Client: The target is the copper resistance protein CopZ, from an unclassified Candidatus Micrarchaeota organism, and this sequence may be one domain of it: MKKVFKVTGMHCRSCVKRIEGALDDIGVRAKADFARGEVEAEWDEYASDEARVVATIAKEGYKVVGR

The starting design is a 90-residue minibinder: SYNLDRAADLGNRIVATQSQIDDELAKSRPDVGRLRRLERRADRLIAEAEMYLRKMRQAGDVSEDAITVAANFGFLVAAQEQLKREIAAQ

Here is the predicted structure of the unmutated complex.
Amino acid sequence: MKKVFKVTGMHCRSCVKRIEGALDDIGVRAKADFARGEVEAEWDEYASDEARVVATIAKEGYKVVGR
Amino acid sequence: SYNLDRAADLGNRIVATQSQIDDELAKSRPDVGRLRRLERRADRLIAEAEMYLRKMRQAGDVSEDAITVAANFGFLVAAQEQLKREIAAQ
């Protein structure tokens, strides 16, 4: 499963590493695009789901605003 | 748009360069020569990104994506000013 999320609140240099690290911790491969405010996430449906991905991003203090 | 895409790409390259500055500053004995080279690289990227942001504005691109990229670029400029102070303190 692969999806791009629109994310607000990435206002710091460390935000990219923090989001990517948090998603990696739950087995989700992620690429953050700071300039566009986007996170591309890829996961195995057996290992995770979209709700877990969104919850992980929110837990770090960022807001997911798109699908 | 081409100008938006170019500005976004340069913005992400600035982030990567500033992250390298952060990593070097975190060392017990930072290499000042490397810090200055990275600082200059980020300055050049900022100048180039400003050019594309100006072209984007002149083309009238007021999309949400354009607003986001411009706002996030502002954070990178402010961060560079702070990093210059930290590097000068070495």
């Amino acid at each position: 499963m692969k999806k791009v999320f629109k994310v607000t609140g990435m206002h710091c240099r460390s935000c990219v590493k923090r989001i990517e690290g948090a998603l990696d911790d739950i087995g989700v491969r992620a690429k953050a695009d700071f300039a566009r405010g986007e996170v591309e996430a890829e996961w195995d449906e057996y290992a995770s789901d979209e709700a877990r991905v969104v919850a992980t991003i929110a837990k770090e203090g960022y807001k997911v605003v798109g699908r | 748009s081409y100008n938006l895409d170019r500005a976004a790409d340069l913005g992400n390259r600035i982030v990567a360069t500033q992250s390298q500055i952060d990593d070097e500053l975190a060392k017990s004995r930072p290499d000042v020569g490397r810090l200055r080279r990275l600082e200059r690289r980020a300055d050049r990227l900022i100048a180039e990104a400003e050019m594309y942001l100006r072209k984007m504005r002149q083309a009238g691109d007021v999309s949400e994506d354009a607003i986001t990229v411009a706002a996030n670029f502002g954070f990178l400029v402010a961060a560079q000013e702070q990093l210059k102070r930290e590097i000068a303190a070495q």

What does the site look like?

Consultant: The target presents Arg13, Val16, Lys17, Phe34, Ala35 and Arg36 on helices, Lys6, Asp33 and Gly37 on strands, and Met10, His11 and Cys12 in a loop. The binder meets it with helices 1 and 3. Every structure and binding outcome here is computed, not measured. Each design is compared with its parent, the best one so far.

Client: Imagine alanine in place of Val69 and proline in place of Ala79. How does affinity compare?

Consultant: It is predicted to be far lower, with no reliable bound structure. On helix 3, Val69 rests against target Arg36, while Ala79 only grazes target Arg13. Alanine offers less surface and proline tends to break helices, so either could be responsible.

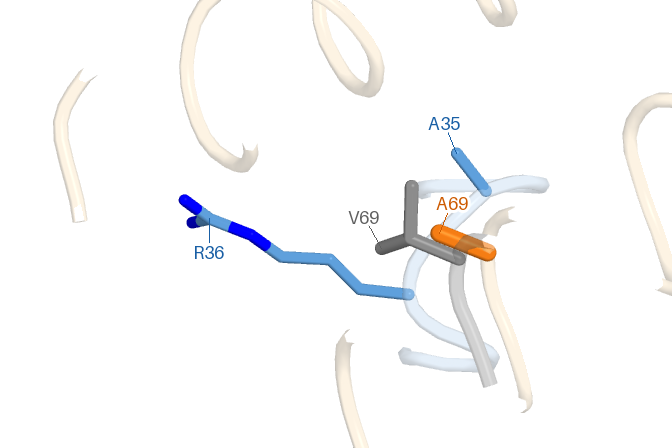
Alanine in place of Val69 near target Ala35 and Arg36, with the old side chain gray, the new one orange and target residues blue. In every panel, a dashed line is a polar contact in that particular model; some don't hold up in repeat predictions, and the text doesn't count them.

Client: What do you anticipate from valine in place of Ala8 and glutamate in place of Asp22?

Consultant: A steep predicted decline, and the binder's placement becomes uncertain. On helix 1, Ala8 lies against target Arg36 and Asp22 forms a salt bridge with target Arg13. Valine may crowd its neighbor, or the longer glutamate may misplace the charge.

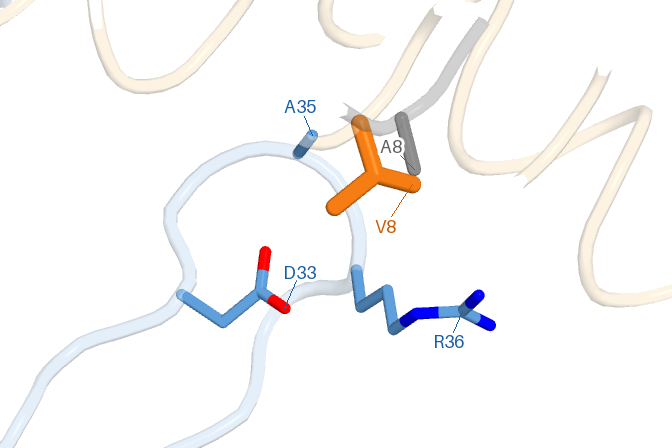
Valine in place of Ala8, with target Asp33, Ala35 and Arg36.

Client: With threonine in place of Gln18 and tryptophan in place of Ala79, does the binder lose grip?

Consultant: Yes, its modelled grip loosens greatly, leaving no trustworthy complex. Both parent residues sit by target Arg13, with Gln18 leaning on it from helix 1. Threonine may fall short, and tryptophan may be too bulky.

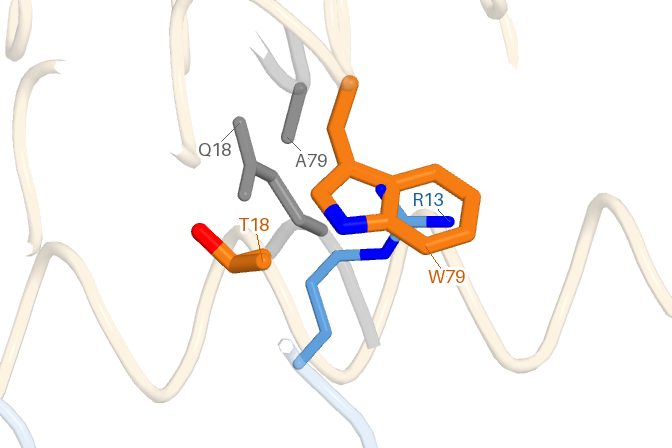
Threonine in place of Gln18 and tryptophan in place of Ala79, laid onto the parent's pose beside target Arg13.

Client: Would phenylalanine in place of Val69 and glutamate in place of Leu83 make binding worse or better?

Consultant: Far worse, by prediction, with no dependable arrangement to inspect. The ring may not fit where valine meets target Arg36. Glutamate could in principle pair with target Arg13, but it removes the nonpolar contact that Leu83 makes there from helix 3.

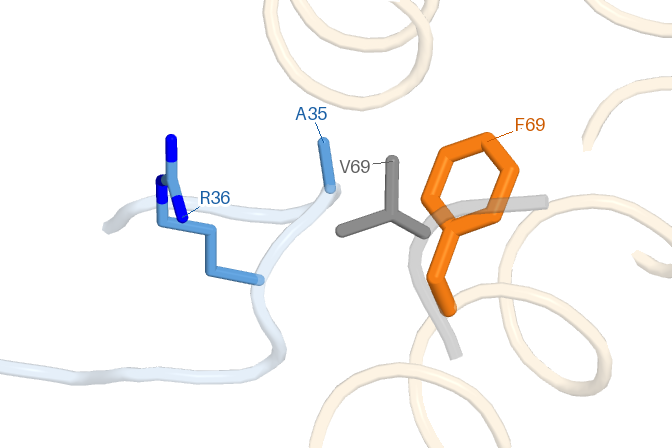
Phenylalanine in place of Val69, with target Ala35 and Arg36.

Client: Do tyrosine in place of Asp23 and aspartate in place of Val69 give the target a stronger partner?

Consultant: No, a much weaker one is predicted, and its position is unresolved. Tyrosine cannot keep the salt bridge from Asp23, on helix 1, to target Lys17. Aspartate complements target Arg36 in charge, but that spot may need valine's nonpolar surface.

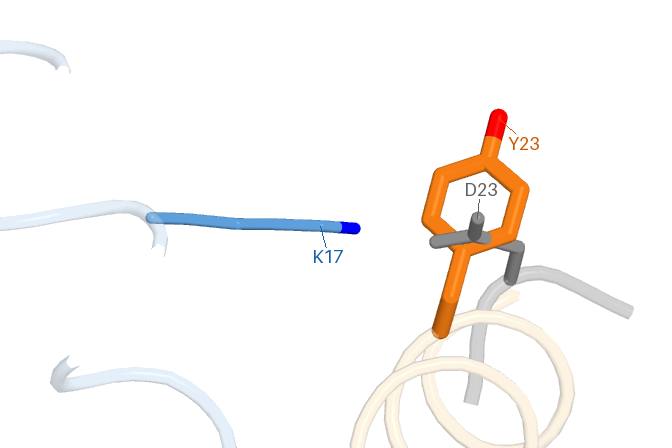
Tyrosine in place of Asp23, laid onto the parent's pose beside target Lys17.

Client: How does affinity compare with histidine in place of Asn12 and glutamine in place of Phe75?

Consultant: Computed affinity is far lower, without a credible docking. From helix 1, Asn12 hydrogen-bonds to target Asp33 and the backbone of target Phe34 and Ala35, a geometry histidine may not reproduce. Glutamine also removes the helix 3 ring that lies against target His11.

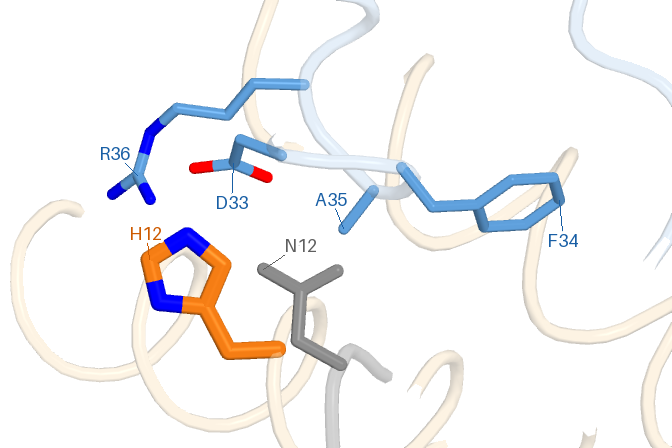
Histidine in place of Asn12, laid onto the parent's pose with target Asp33, Phe34, Ala35 and Arg36.

Client: What would you expect from phenylalanine in place of Val15 and glutamate in place of Gln18?

Consultant: A large predicted improvement, making this the parent. On helix 1, Val15 reaches only target Phe34, whereas phenylalanine also meets target Arg13 and Val16, plausibly filling a nonpolar hollow. Glu18 stays against Arg13 and adds a salt bridge. Binder Asn72 gains contact with target Ala35, though the Asp23 bridge and Leu83 contact disappear. This design alone cannot divide the credit.

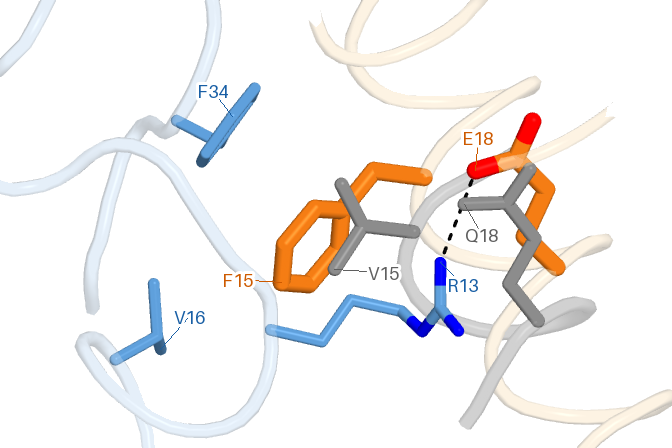
Phenylalanine in place of Val15 and glutamate in place of Gln18, with target Arg13, Val16 and Phe34.

Client: Does the grip loosen with valine in place of Ala8 and phenylalanine in place of Leu76?

Consultant: Yes, sharply in the prediction, and no convincing complex emerges. Leu76, on helix 3, touches target Phe34, where another ring may be too much. Both designs with Val8 fare badly, suggesting little room beside target Arg36, although each carries a second change.

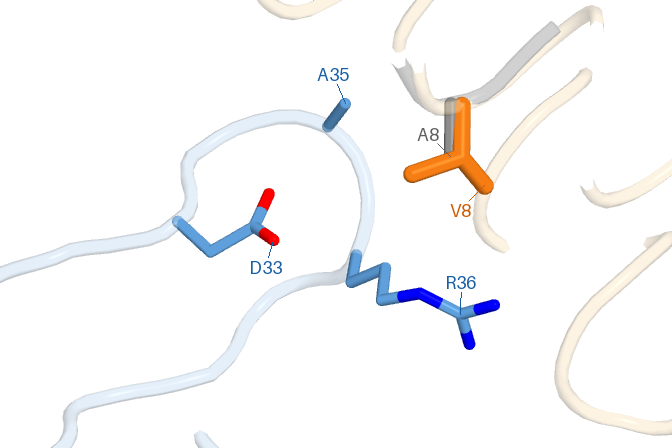
Valine in place of Ala8, with target Asp33, Ala35 and Arg36.

Client: Is binding better or worse with lysine in place of Arg6 and alanine in place of Ser19?

Consultant: Neither, as predicted, so the parent stays. On helix 1, position 6 makes no lasting target contact either way, and position 19 merely brushes target Arg13 before and after. Binder Asp9 gains a salt bridge to target Arg36, while binder Thr68 loses touch with that arginine.

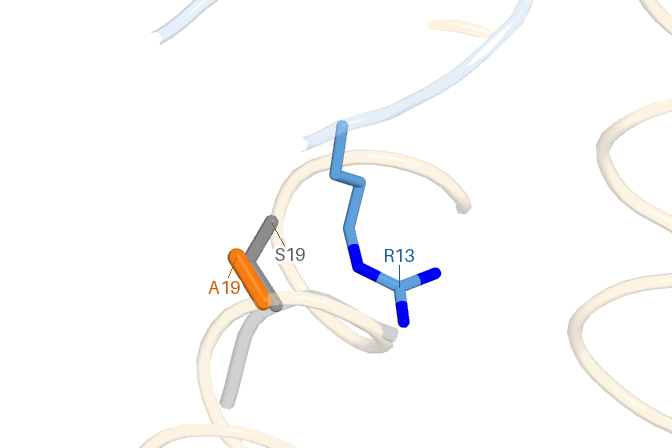
Alanine in place of Ser19, beside target Arg13.

Client: Do tyrosine in place of Ser19 and methionine in place of Asn72 make a stronger partner?

Consultant: No, a far weaker one in the model. Tyr19 gains a hydrogen bond and close contact with target Lys17. On helix 3, Met72 still touches target Phe34 and Ala35 but cannot make asparagine's hydrogen bonds to their backbone, which is plausibly the main cost. Binder Glu18 also stops nestling against target Arg13, and Thr68 leaves target Arg36.

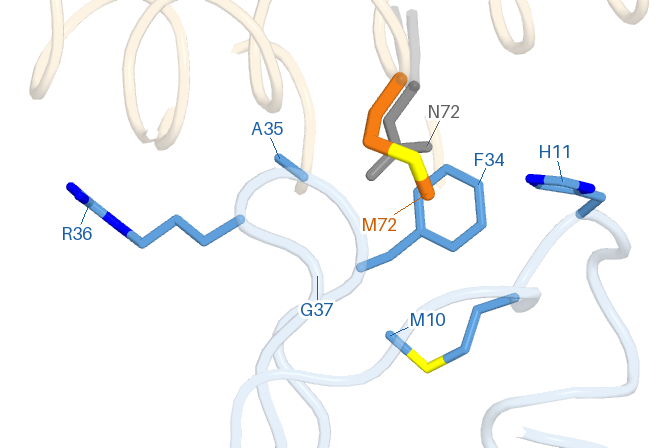
Methionine in place of Asn72, with target Met10, His11, Phe34, Ala35, Arg36 and Gly37.

Client: Picture glutamate in place of Asp5 and asparagine in place of Phe75. Where does affinity land?

Consultant: Lower than the parent's, by prediction. Glu5 keeps the helix 1 salt bridge to target Arg36. Asn75 trades a ring against target His11 for a hydrogen bond to its backbone, and binder Asn72 loses its close fit against target Ala35. The new bond may not repay the lost surface.

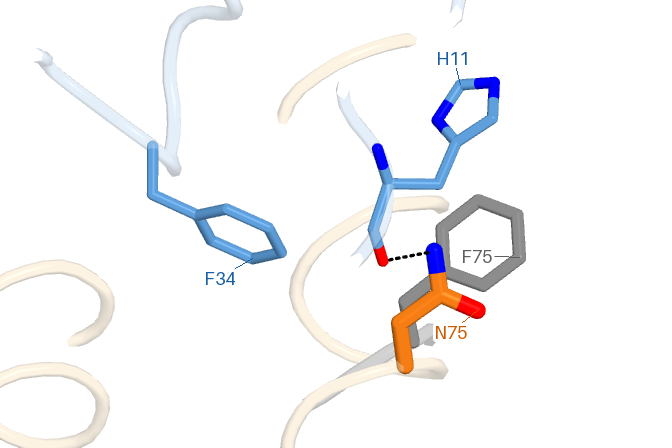
Asparagine in place of Phe75, with target His11 and Phe34.

Client: What follows from glutamine in place of Glu18 and histidine in place of Phe75?

Consultant: A predicted improvement, and this becomes the parent. Restored Gln18 stays against target Arg13, with a hydrogen bond replacing the salt bridge. His75 keeps a ring against target His11, and its polarity may suit that neighbor. Either could help, but the earlier gain evidently survives without Glu18, which points toward Phe15.

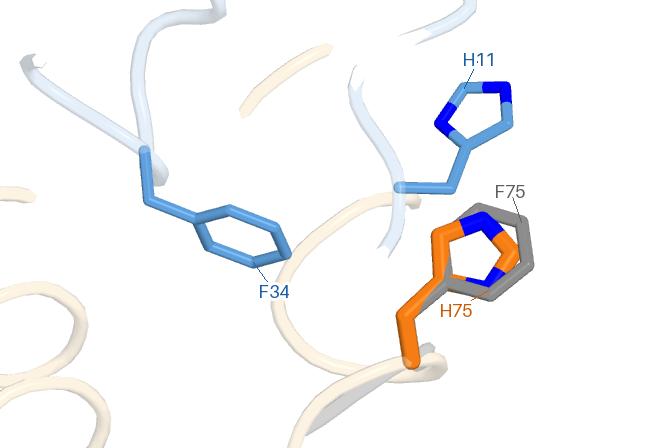
Histidine in place of Phe75, with target His11 and Phe34.

Client: Would tyrosine in place of Leu4 and valine in place of Gln18 cost the binder its grip?

Consultant: Yes, the expected grip is far looser, and the binder cannot be placed with confidence. Leu4, on helix 1, only skims target Arg36, so its contacts explain little. Valine cannot make Gln18's hydrogen bond to target Arg13. Like threonine, it is short and branched, and may suit this position poorly.

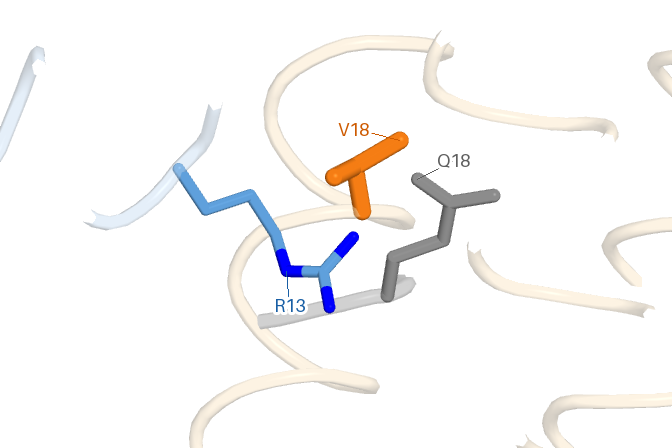
Valine in place of Gln18, laid onto the parent's pose beside target Arg13.

Client: Do valine in place of Phe15 and histidine in place of Ile67 help or hurt binding?

Consultant: They are predicted to hurt greatly. Val15 touches target Arg13 and Phe34 but misses Val16. Binder Gln18 loses its hydrogen bond and Asn72 its fit against target Ala35, although the Asp23 bridge returns. Position 67, on helix 3, has no persistent target contact either way, so the missing ring is the likelier cause, though an effect on the fold is possible.

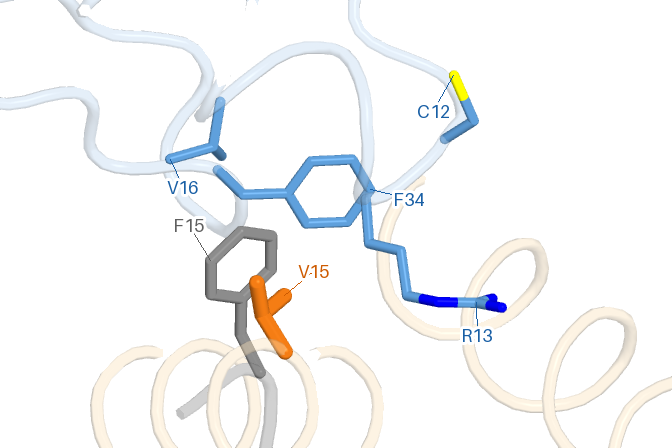
Valine in place of Phe15, with target Cys12, Arg13, Val16 and Phe34.

Client: Does the target get a stronger partner with tryptophan in place of Phe15 and asparagine in place of His75?

Consultant: No, the computed partner is much weaker. Trp15 keeps target Val16 and Phe34, but hydrogen-bonds to the backbone of Arg13 instead of lying against that residue. Asn75 hardly reaches target His11. Gln18's hydrogen bond and Thr68's contact also go. An oversized ring at 15 and a missing one at 75 may both contribute.

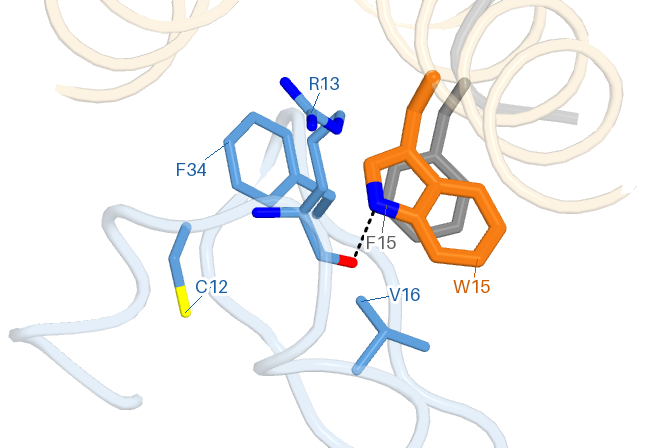
Tryptophan in place of Phe15, with target Cys12, Arg13, Val16 and Phe34.

Client: How does affinity compare with tryptophan in place of both Asp5 and Phe15?

Consultant: It is predicted to be far lower. Trp5 gives up the salt bridge and scarcely meets target Arg36. Trp15 touches target Arg13, Val16, Lys17 and Phe34 and bonds to the Arg13 backbone, while the binder's Asp23 and Leu83 contacts return. Yet Gln18 again loses its hydrogen bond. Broader contact does not make up for the losses.

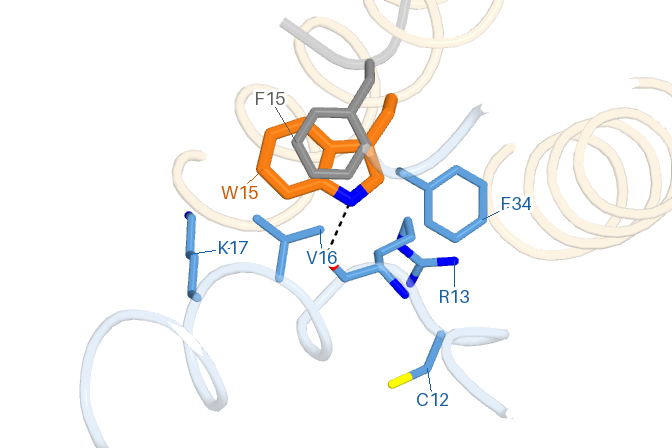
Tryptophan in place of Phe15, with target Cys12, Arg13, Val16, Lys17 and Phe34.

Client: Which design is best overall?

Consultant: The one with phenylalanine in place of Val15 and histidine in place of Phe75. It has a confidently modelled interface and is predicted to bind far better than the start: SYNLDRAADLGNRIFATQSQIDDELAKSRPDVGRLRRLERRADRLIAEAEMYLRKMRQAGDVSEDAITVAANFGHLVAAQEQLKREIAAQ

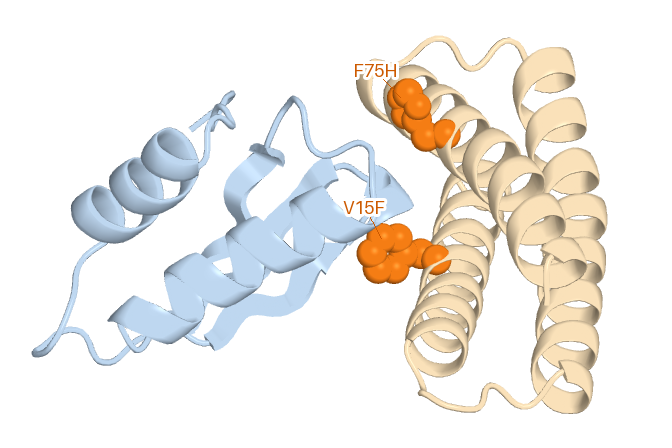
The final complex, with the target pale blue, the binder pale orange and side chains that differ from the start as orange spheres.

Client: What does this target want from a binder?

Consultant: The predictions favor phenylalanine at binder position 15, against target Arg13, Val16 and Phe34, with Leu76 also meeting Phe34. They favor asparagines at 12 and 72 to hydrogen-bond to the target backbone at Phe34 and Ala35, and a ring at 75 against target His11, with histidine in the best design.

Target Arg13 takes a long polar side chain at 18 and a salt bridge from Asp22. Target Arg36 takes an acid at 5 and compact neighbors in Ala8, Thr68 and Val69, while binder Asp65 pairs with target Lys6.

The predictions discourage valine or tryptophan at 15, short branched residues at 18, replacing either asparagine, losing the ring at 75, and disturbing Ala8 or Val69. Since the changes come in pairs, these single-position preferences remain inferences.